Scientist: How does a helical binder grip a patch where aromatic rings and a methionine lie between charged side chains? That is the problem posed by this streptococcal DUF3990 domain-containing protein.

The target is: MKLYHYSTFENFPSIQKEGLKIGSDGFVYLAESHELARAFAYFYGLQAYALFEVDIEPNEISESTDHNAEYFKGLTQKTSAKCYISEHNIPADRVKFIDMFWV

The starting binder is: QDFEDLEKLTEELTEFLKLVAKLLKKGGKKNKKKVKKLMKLVKKIMKDFAKLMEEEKKEDEDDDSDFKRTKKRMEKRLAKGIKLAQ

Modelled complex:
Amino acid sequence: MKLYHYSTFENFPSIQKEGLKIGSDGFVYLAESHELARAFAYFYGLQAYALFEVDIEPNEISESTDHNAEYFKGLTQKTSAKCYISEHNIPADRVKFIDMFWV
Amino acid sequence: QDFEDLEKLTEELTEFLKLVAKLLKKGGKKNKKKVKKLMKLVKKIMKDFAKLMEEEKKEDEDDDSDFKRTKKRMEKRLAKGIKLAQ
Repeated sequence: MKLYHYSTFENFPSIQKEGLKIGSDGFVYLAESHELARAFAYFYGLQAYALFEVDIEPNEISESTDHNAEYFKGLTQKTSAKCYISEHNIPADRVKFIDMFWV
Repeated sequence: QDFEDLEKLTEELTEFLKLVAKLLKKGGKKNKKKVKKLMKLVKKIMKDFAKLMEEEKKEDEDDDSDFKRTKKRMEKRLAKGIKLAQ
């Protein structure tokens, strides 16, 4: 299945080489849609960010409920705002750069 | 040797993207035309780097002419981008 991840510009080269590494909380966060990933980047006030498509299997992830789904449904104008976590690093060959955005 | 070249290019790109991020924080209405021109070039550089990573993963004994072509294009664009950002 295809999920989406945003990052700061500074991390773009390392993500392309090494993939997505789990953060200090032990997770890689993935959004169900590119619109949702961009909404998170907006919510956290990023001036510029890179967007990635992640190819991952449902058995490699768990659903996250840590975010305000109703707020993000409104922001994306969608009926769903599901996020997922991976407890493992995601290798670079499963991560594809889609586009970059800036304010 | 290609690994070393790629590592140097990765470092240069990382420093360039840090510079661009700093410029965006200082960017206001008076710099919008320059910023837009710079960001169009940044996107091309990032796409070149992504393509370079894909071409590097292709293990081909014969010819890496696509890798070399992409690398040269990215290096030229990166040099131009650094000048635009100064």

Colleague: It begins with helix 1 against target Phe9, Phe12 and Pro13, and helix 2 reaching target Phe97, Asp99 and Met100. All structures and binding outcomes here are computed, not measured. Each candidate is compared with the incumbent, the best binder so far.

Scientist: What happens with binder mutations Ala21 to Tyr, Lys36 to Arg and Met46 to Ile?

Colleague: Predicted affinity decreases sharply. Tyr21 gains contact with target Phe9, Gln47 and Ala48, and position 36 stays off the interface. Met46 spans target Phe9, Phe12, Phe97 and Met100, whereas the shorter, branched Ile misses Phe9. That may contribute, though no mutation is isolated.

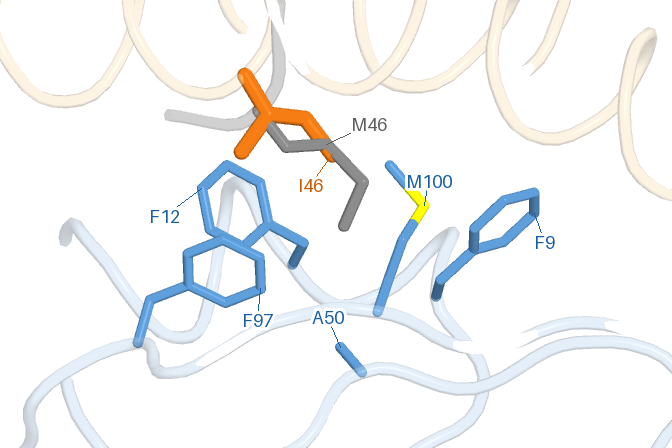
Met46 to Ile near target Phe9, Phe12, Phe97 and Met100, with the old side chain gray, the new orange and target residues blue. In every panel, a dashed line is a polar contact in that particular model; the discussion ignores those that don't recur across predictions.

Scientist: And Thr14 to Leu, Met46 to Ile and Phe49 to Leu?

Colleague: A large decrease in predicted affinity follows, with no reliable binding arrangement. Originally Phe49 covers target Phe12, Pro13 and Gln16, so shrinking both it and Met46 may leave hydrophobic surface unfilled.

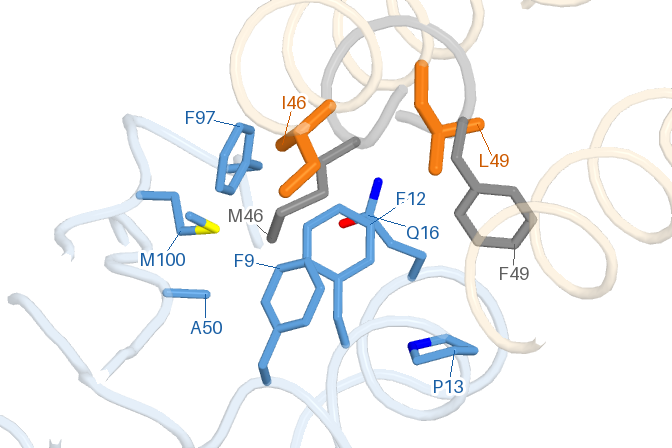
Met46 to Ile and Phe49 to Leu near target Phe9, Phe12, Pro13 and Phe97.

Scientist: What about Met39 to Gln, Lys43 to Arg and Lys47 to Arg?

Colleague: Predicted affinity holds about steady. Gln39 keeps target Met100 and Trp102 but loses Phe9. Arg43 adds a hydrogen bond to the target's Met100 backbone, and Arg47 trades target Phe97 for a salt bridge with Asp99. Gains and losses may cancel.

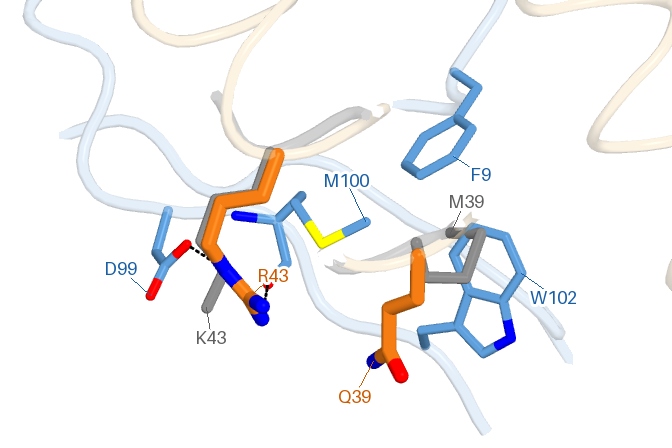
Met39 to Gln and Lys43 to Arg near target Phe9, Asp99, Met100 and Trp102.

Scientist: Suppose we take Thr14 to Ile, Leu17 to Lys and Phe49 to His?

Colleague: Predicted affinity decreases steeply, and placement becomes uncertain. Leu17 normally nestles against target Phe9, Phe12 and Pro13. Burying a charge there is probably costly, as may be the more polar ring at 49.

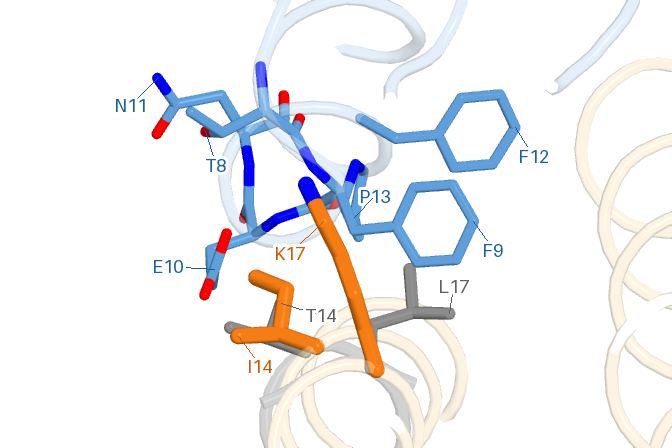
Leu17 to Lys and Thr14 to Ile, overlaid on the earlier pose, near target Phe9, Glu10, Phe12 and Pro13.

Scientist: Thr10 to Ser?

Colleague: Predicted affinity is essentially unchanged. Either residue only grazes target Pro13 and Lys17, so the lost methyl seems dispensable.

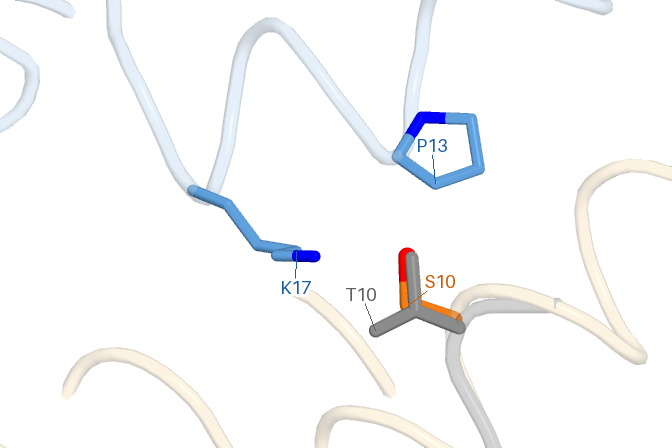
Thr10 to Ser beside target Pro13 and Lys17.

Scientist: How does Leu17 to Phe fare?

Colleague: It leaves predicted affinity about level. The ring keeps leucine's partners and adds target Glu10, but binder Met39 and Met46 lose target Phe9. The extra bulk appears to redistribute packing without improving it.

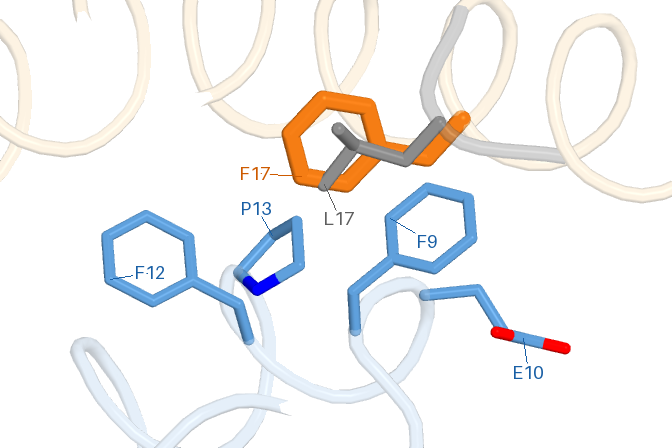
Leu17 to Phe among target Phe9, Glu10, Phe12 and Pro13.

Scientist: And Leu17 to Phe with Leu13 to Tyr and Ala50 to Tyr?

Colleague: Predicted affinity decreases greatly, and no dependable complex emerges. Since Phe17 alone is tolerated, suspicion falls on the tyrosines. They may crowd the places where Leu13 meets target Phe12 and Pro13, and Ala50 meets target Phe97.

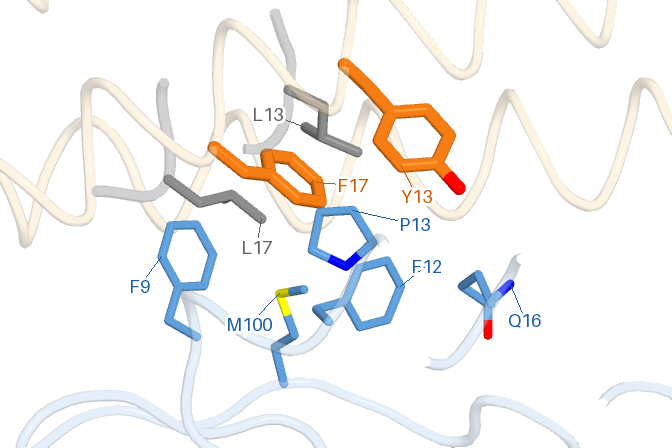
Leu17 to Phe and Leu13 to Tyr near target Phe9, Phe12, Pro13 and Gln16.

Scientist: What of Leu17 to Trp, Phe49 to Trp and Glu54 to Asp?

Colleague: Predicted affinity decreases heavily, without a settled pose. Glu54 only brushes target Lys96, but Leu17 and Phe49 both touch target Phe12 and Pro13, where two indoles may not fit.

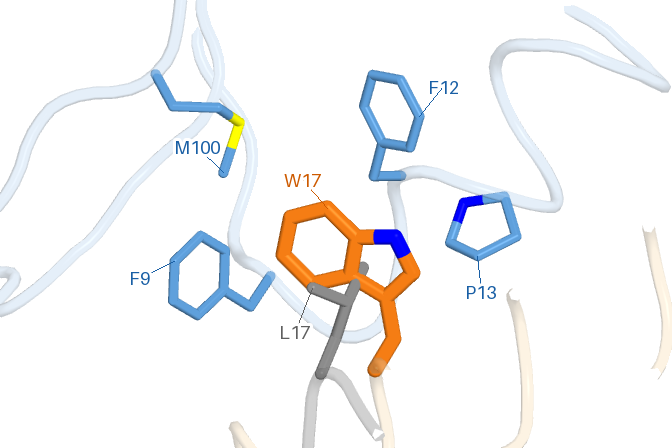
Leu17 to Trp near target Phe9, Phe12, Pro13 and Met100.

Scientist: Glu11 to Asp?

Colleague: There is no appreciable shift in predicted affinity. The charge is preserved, and neither side chain makes lasting contact with the target.

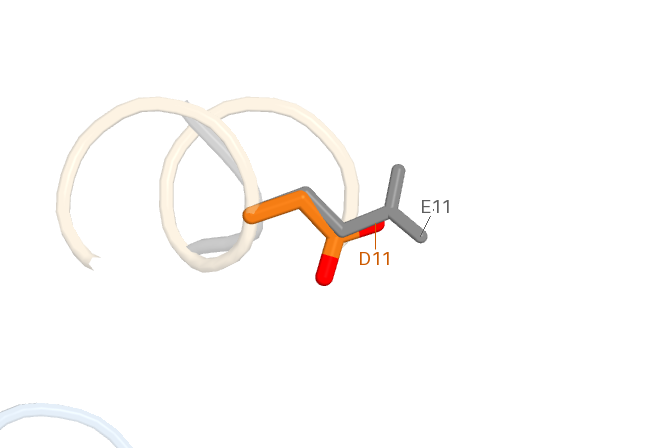
Glu11 to Asp, with no target residue near enough to draw.

Scientist: Glu7 to Phe?

Colleague: Predicted affinity decreases. Both residues only skim target Lys17, so the contacts explain little. Removing a negative charge near that lysine might weaken electrostatic attraction.

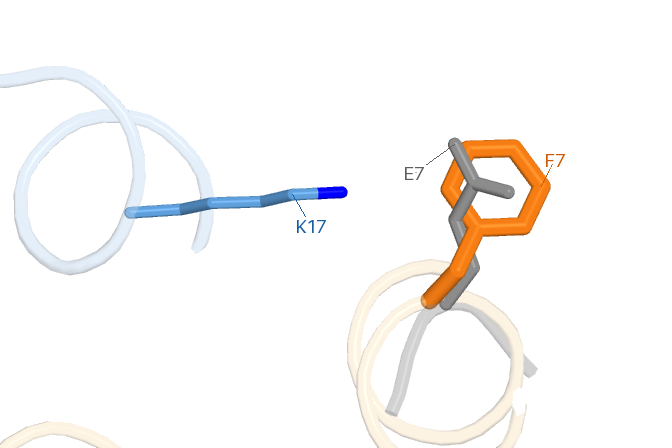
Glu7 to Phe beside target Lys17.

Scientist: How about Leu24 to Ser, Met39 to Ile and Lys43 to Ala?

Colleague: The decrease in predicted affinity is large. Ser24 loses target Trp102, Ile39 loses target Phe9, and Ala43 gives up the salt bridge to target Asp99. Binder Lys47 takes over that bridge, apparently without making up for the thinner packing.

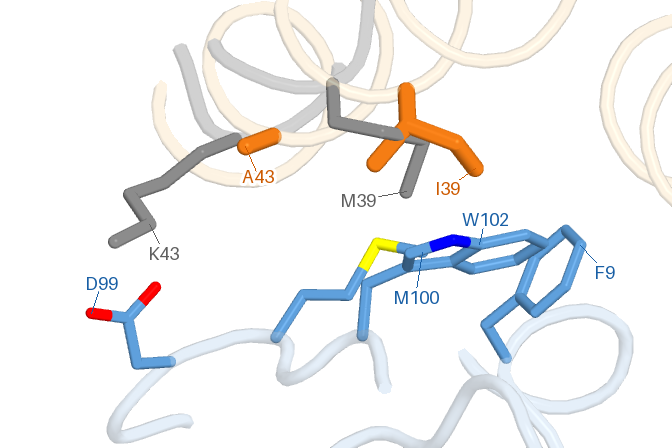
Met39 to Ile and Lys43 to Ala near target Phe9, Asp99, Met100 and Trp102.

Scientist: And Lys43 to Arg alone?

Colleague: Predicted affinity increases, making this the new incumbent. Arginine keeps the salt bridge with target Asp99 and the packing against Met100, while adding a hydrogen bond to the Met100 backbone. Its broad guanidinium group can serve several acceptors, which plausibly helps. The accompanying mutations may mask this benefit in the earlier Arg43 candidate.

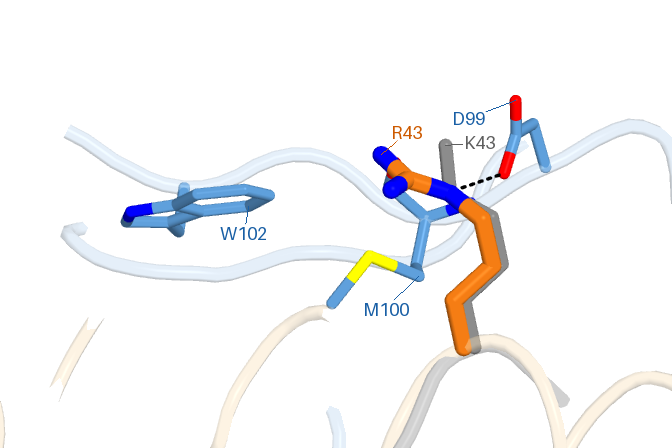
Lys43 to Arg beside target Asp99, Met100 and Trp102.

Scientist: With Arg43 kept, what do Met46 to Phe, Ala50 to Val and Asp66 to Glu do?

Colleague: Predicted affinity stays much the same, so the incumbent stands. Phe46 retains all of methionine's partners, including the target Phe9 that Ile misses. Val50 extends from target Phe97 to Phe12 and Gln16, but binder Leu17 loses Phe12. Position 66 remains off the interface.

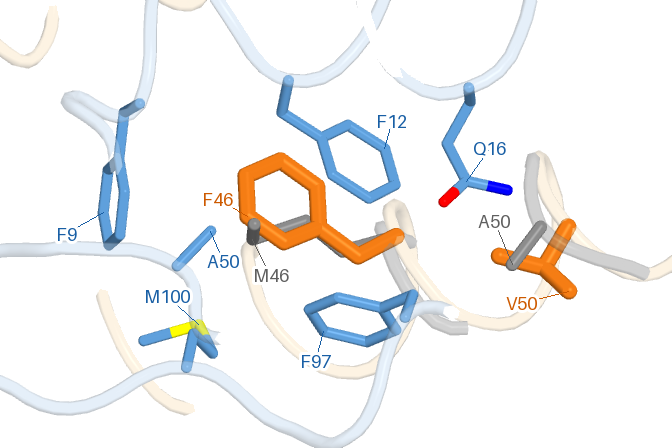
Met46 to Phe and Ala50 to Val near target Phe9, Phe12, Gln16 and Phe97.

Scientist: What about Thr14 to Leu, Lys47 to Phe and Ala50 to Val?

Colleague: Predicted affinity increases, and all three mutations join Arg43 in the incumbent. Leu14 rests against target Glu10, which threonine only grazes. Phe47 lies on target Phe97 and Asp99, which Lys47 scarcely reaches in the previous incumbent, and Val50 keeps Phe97. Binder Leu24 gains a backbone hydrogen bond to target Gln47, while Arg43 loses its bond to the Met100 backbone. Fuller packing may explain the gain, but no single mutation can be credited.

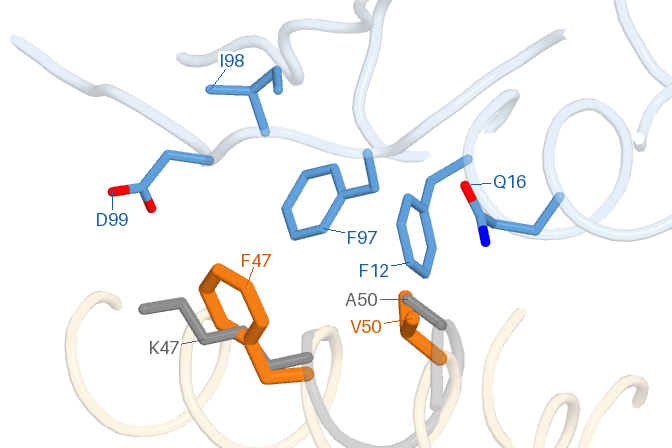
Ala50 to Val and Lys47 to Phe near target Phe12, Phe97 and Asp99.

Scientist: From there, Ala21 to Gln, Arg43 to Met and Phe47 to Tyr?

Colleague: Predicted affinity decreases. Gln21 touches target Glu10 more loosely than alanine does. Met43 packs against target Asp99 but cannot pair with its charge, a plausible cost. Tyr47 keeps target Phe97 and hydrogen-bonds to the Ile98 backbone, while binder Leu24 loses its bond to target Gln47.

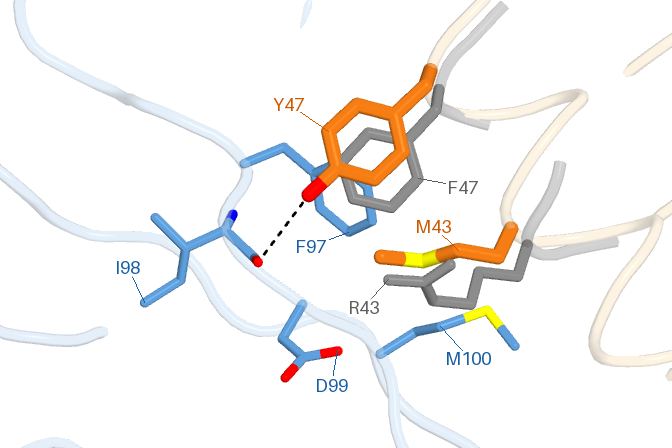
Arg43 to Met and Phe47 to Tyr along target Phe97, Ile98, Asp99 and Met100.

Scientist: And Leu13 to Thr, Val42 to Phe and Phe47 to Ile?

Colleague: Predicted affinity decreases drastically, leaving no trustworthy pose. Thr13 offers less hydrophobic surface, Ile47 removes a ring, and Phe42 may overfill valine's space against target Phe9 and Met100. Any of these could be responsible.

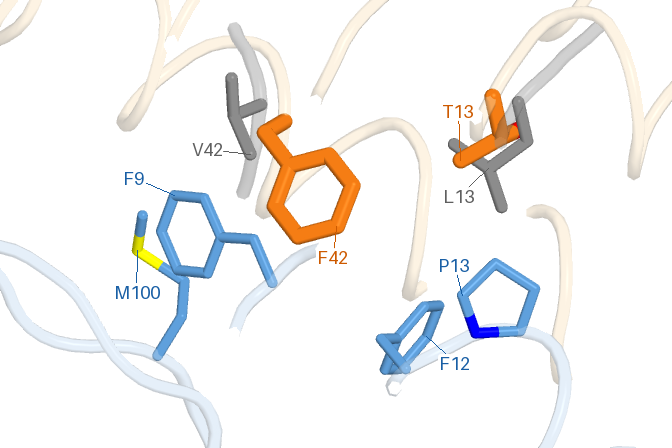
Leu13 to Thr and Val42 to Phe, overlaid on the earlier pose, near target Phe9, Phe12, Pro13 and Met100.

Scientist: Phe49 to Tyr?

Colleague: Predicted affinity hardly moves, and the incumbent stays. The ring still meets target Phe12 and Gln16, though no longer Lys17, and the hydroxyl brings no evident benefit.

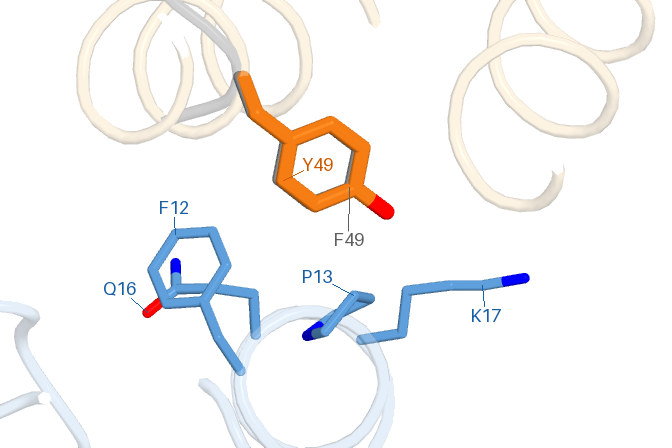
Phe49 to Tyr near target Phe12, Pro13, Gln16 and Lys17.

Scientist: Which design comes out best overall?

Colleague: The one carrying Thr14 to Leu, Lys43 to Arg, Lys47 to Phe and Ala50 to Val. Its interface is confidently modelled, and its predicted affinity exceeds the starting binder's.

Its sequence is: QDFEDLEKLTEELLEFLKLVAKLLKKGGKKNKKKVKKLMKLVRKIMFDFVKLMEEEKKEDEDDDSDFKRTKKRMEKRLAKGIKLAQ

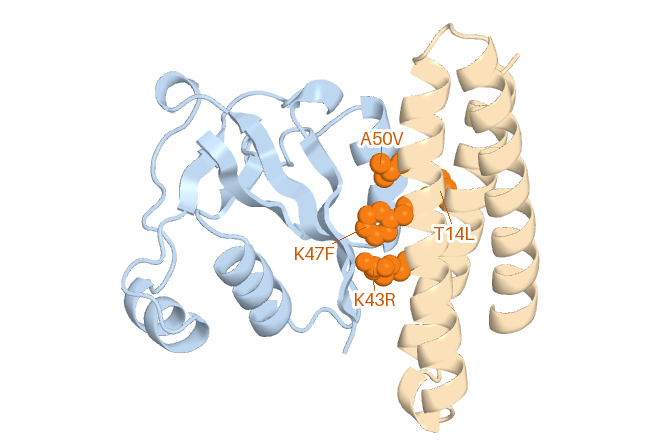
The final complex, with the target pale blue, the binder pale orange and side chains differing from the start as orange spheres.

Scientist: So what does this target want from a binder?

Colleague: The predictions favor a closely fitted hydrophobic core over target Phe9, Phe12, Pro13, Phe97 and Met100, supplied by binder Leu13, Leu17, Met39, Val42, Met46 and Phe49. Phe is tolerated at 17 and apparently at 46, as is Tyr at 49. At the rim, they favor Arg43 against target Asp99, the only gain traced to a single mutation, and keeping Glu7, which pairs with target Lys17 in the final model. Leu14, Phe47 and Val50 are favored as a group.

They argue against combinations that shorten core side chains, bury charge at 17, or force large rings into 13, 42 or 50. Those warnings come from grouped mutations, so each individual cost remains uncertain.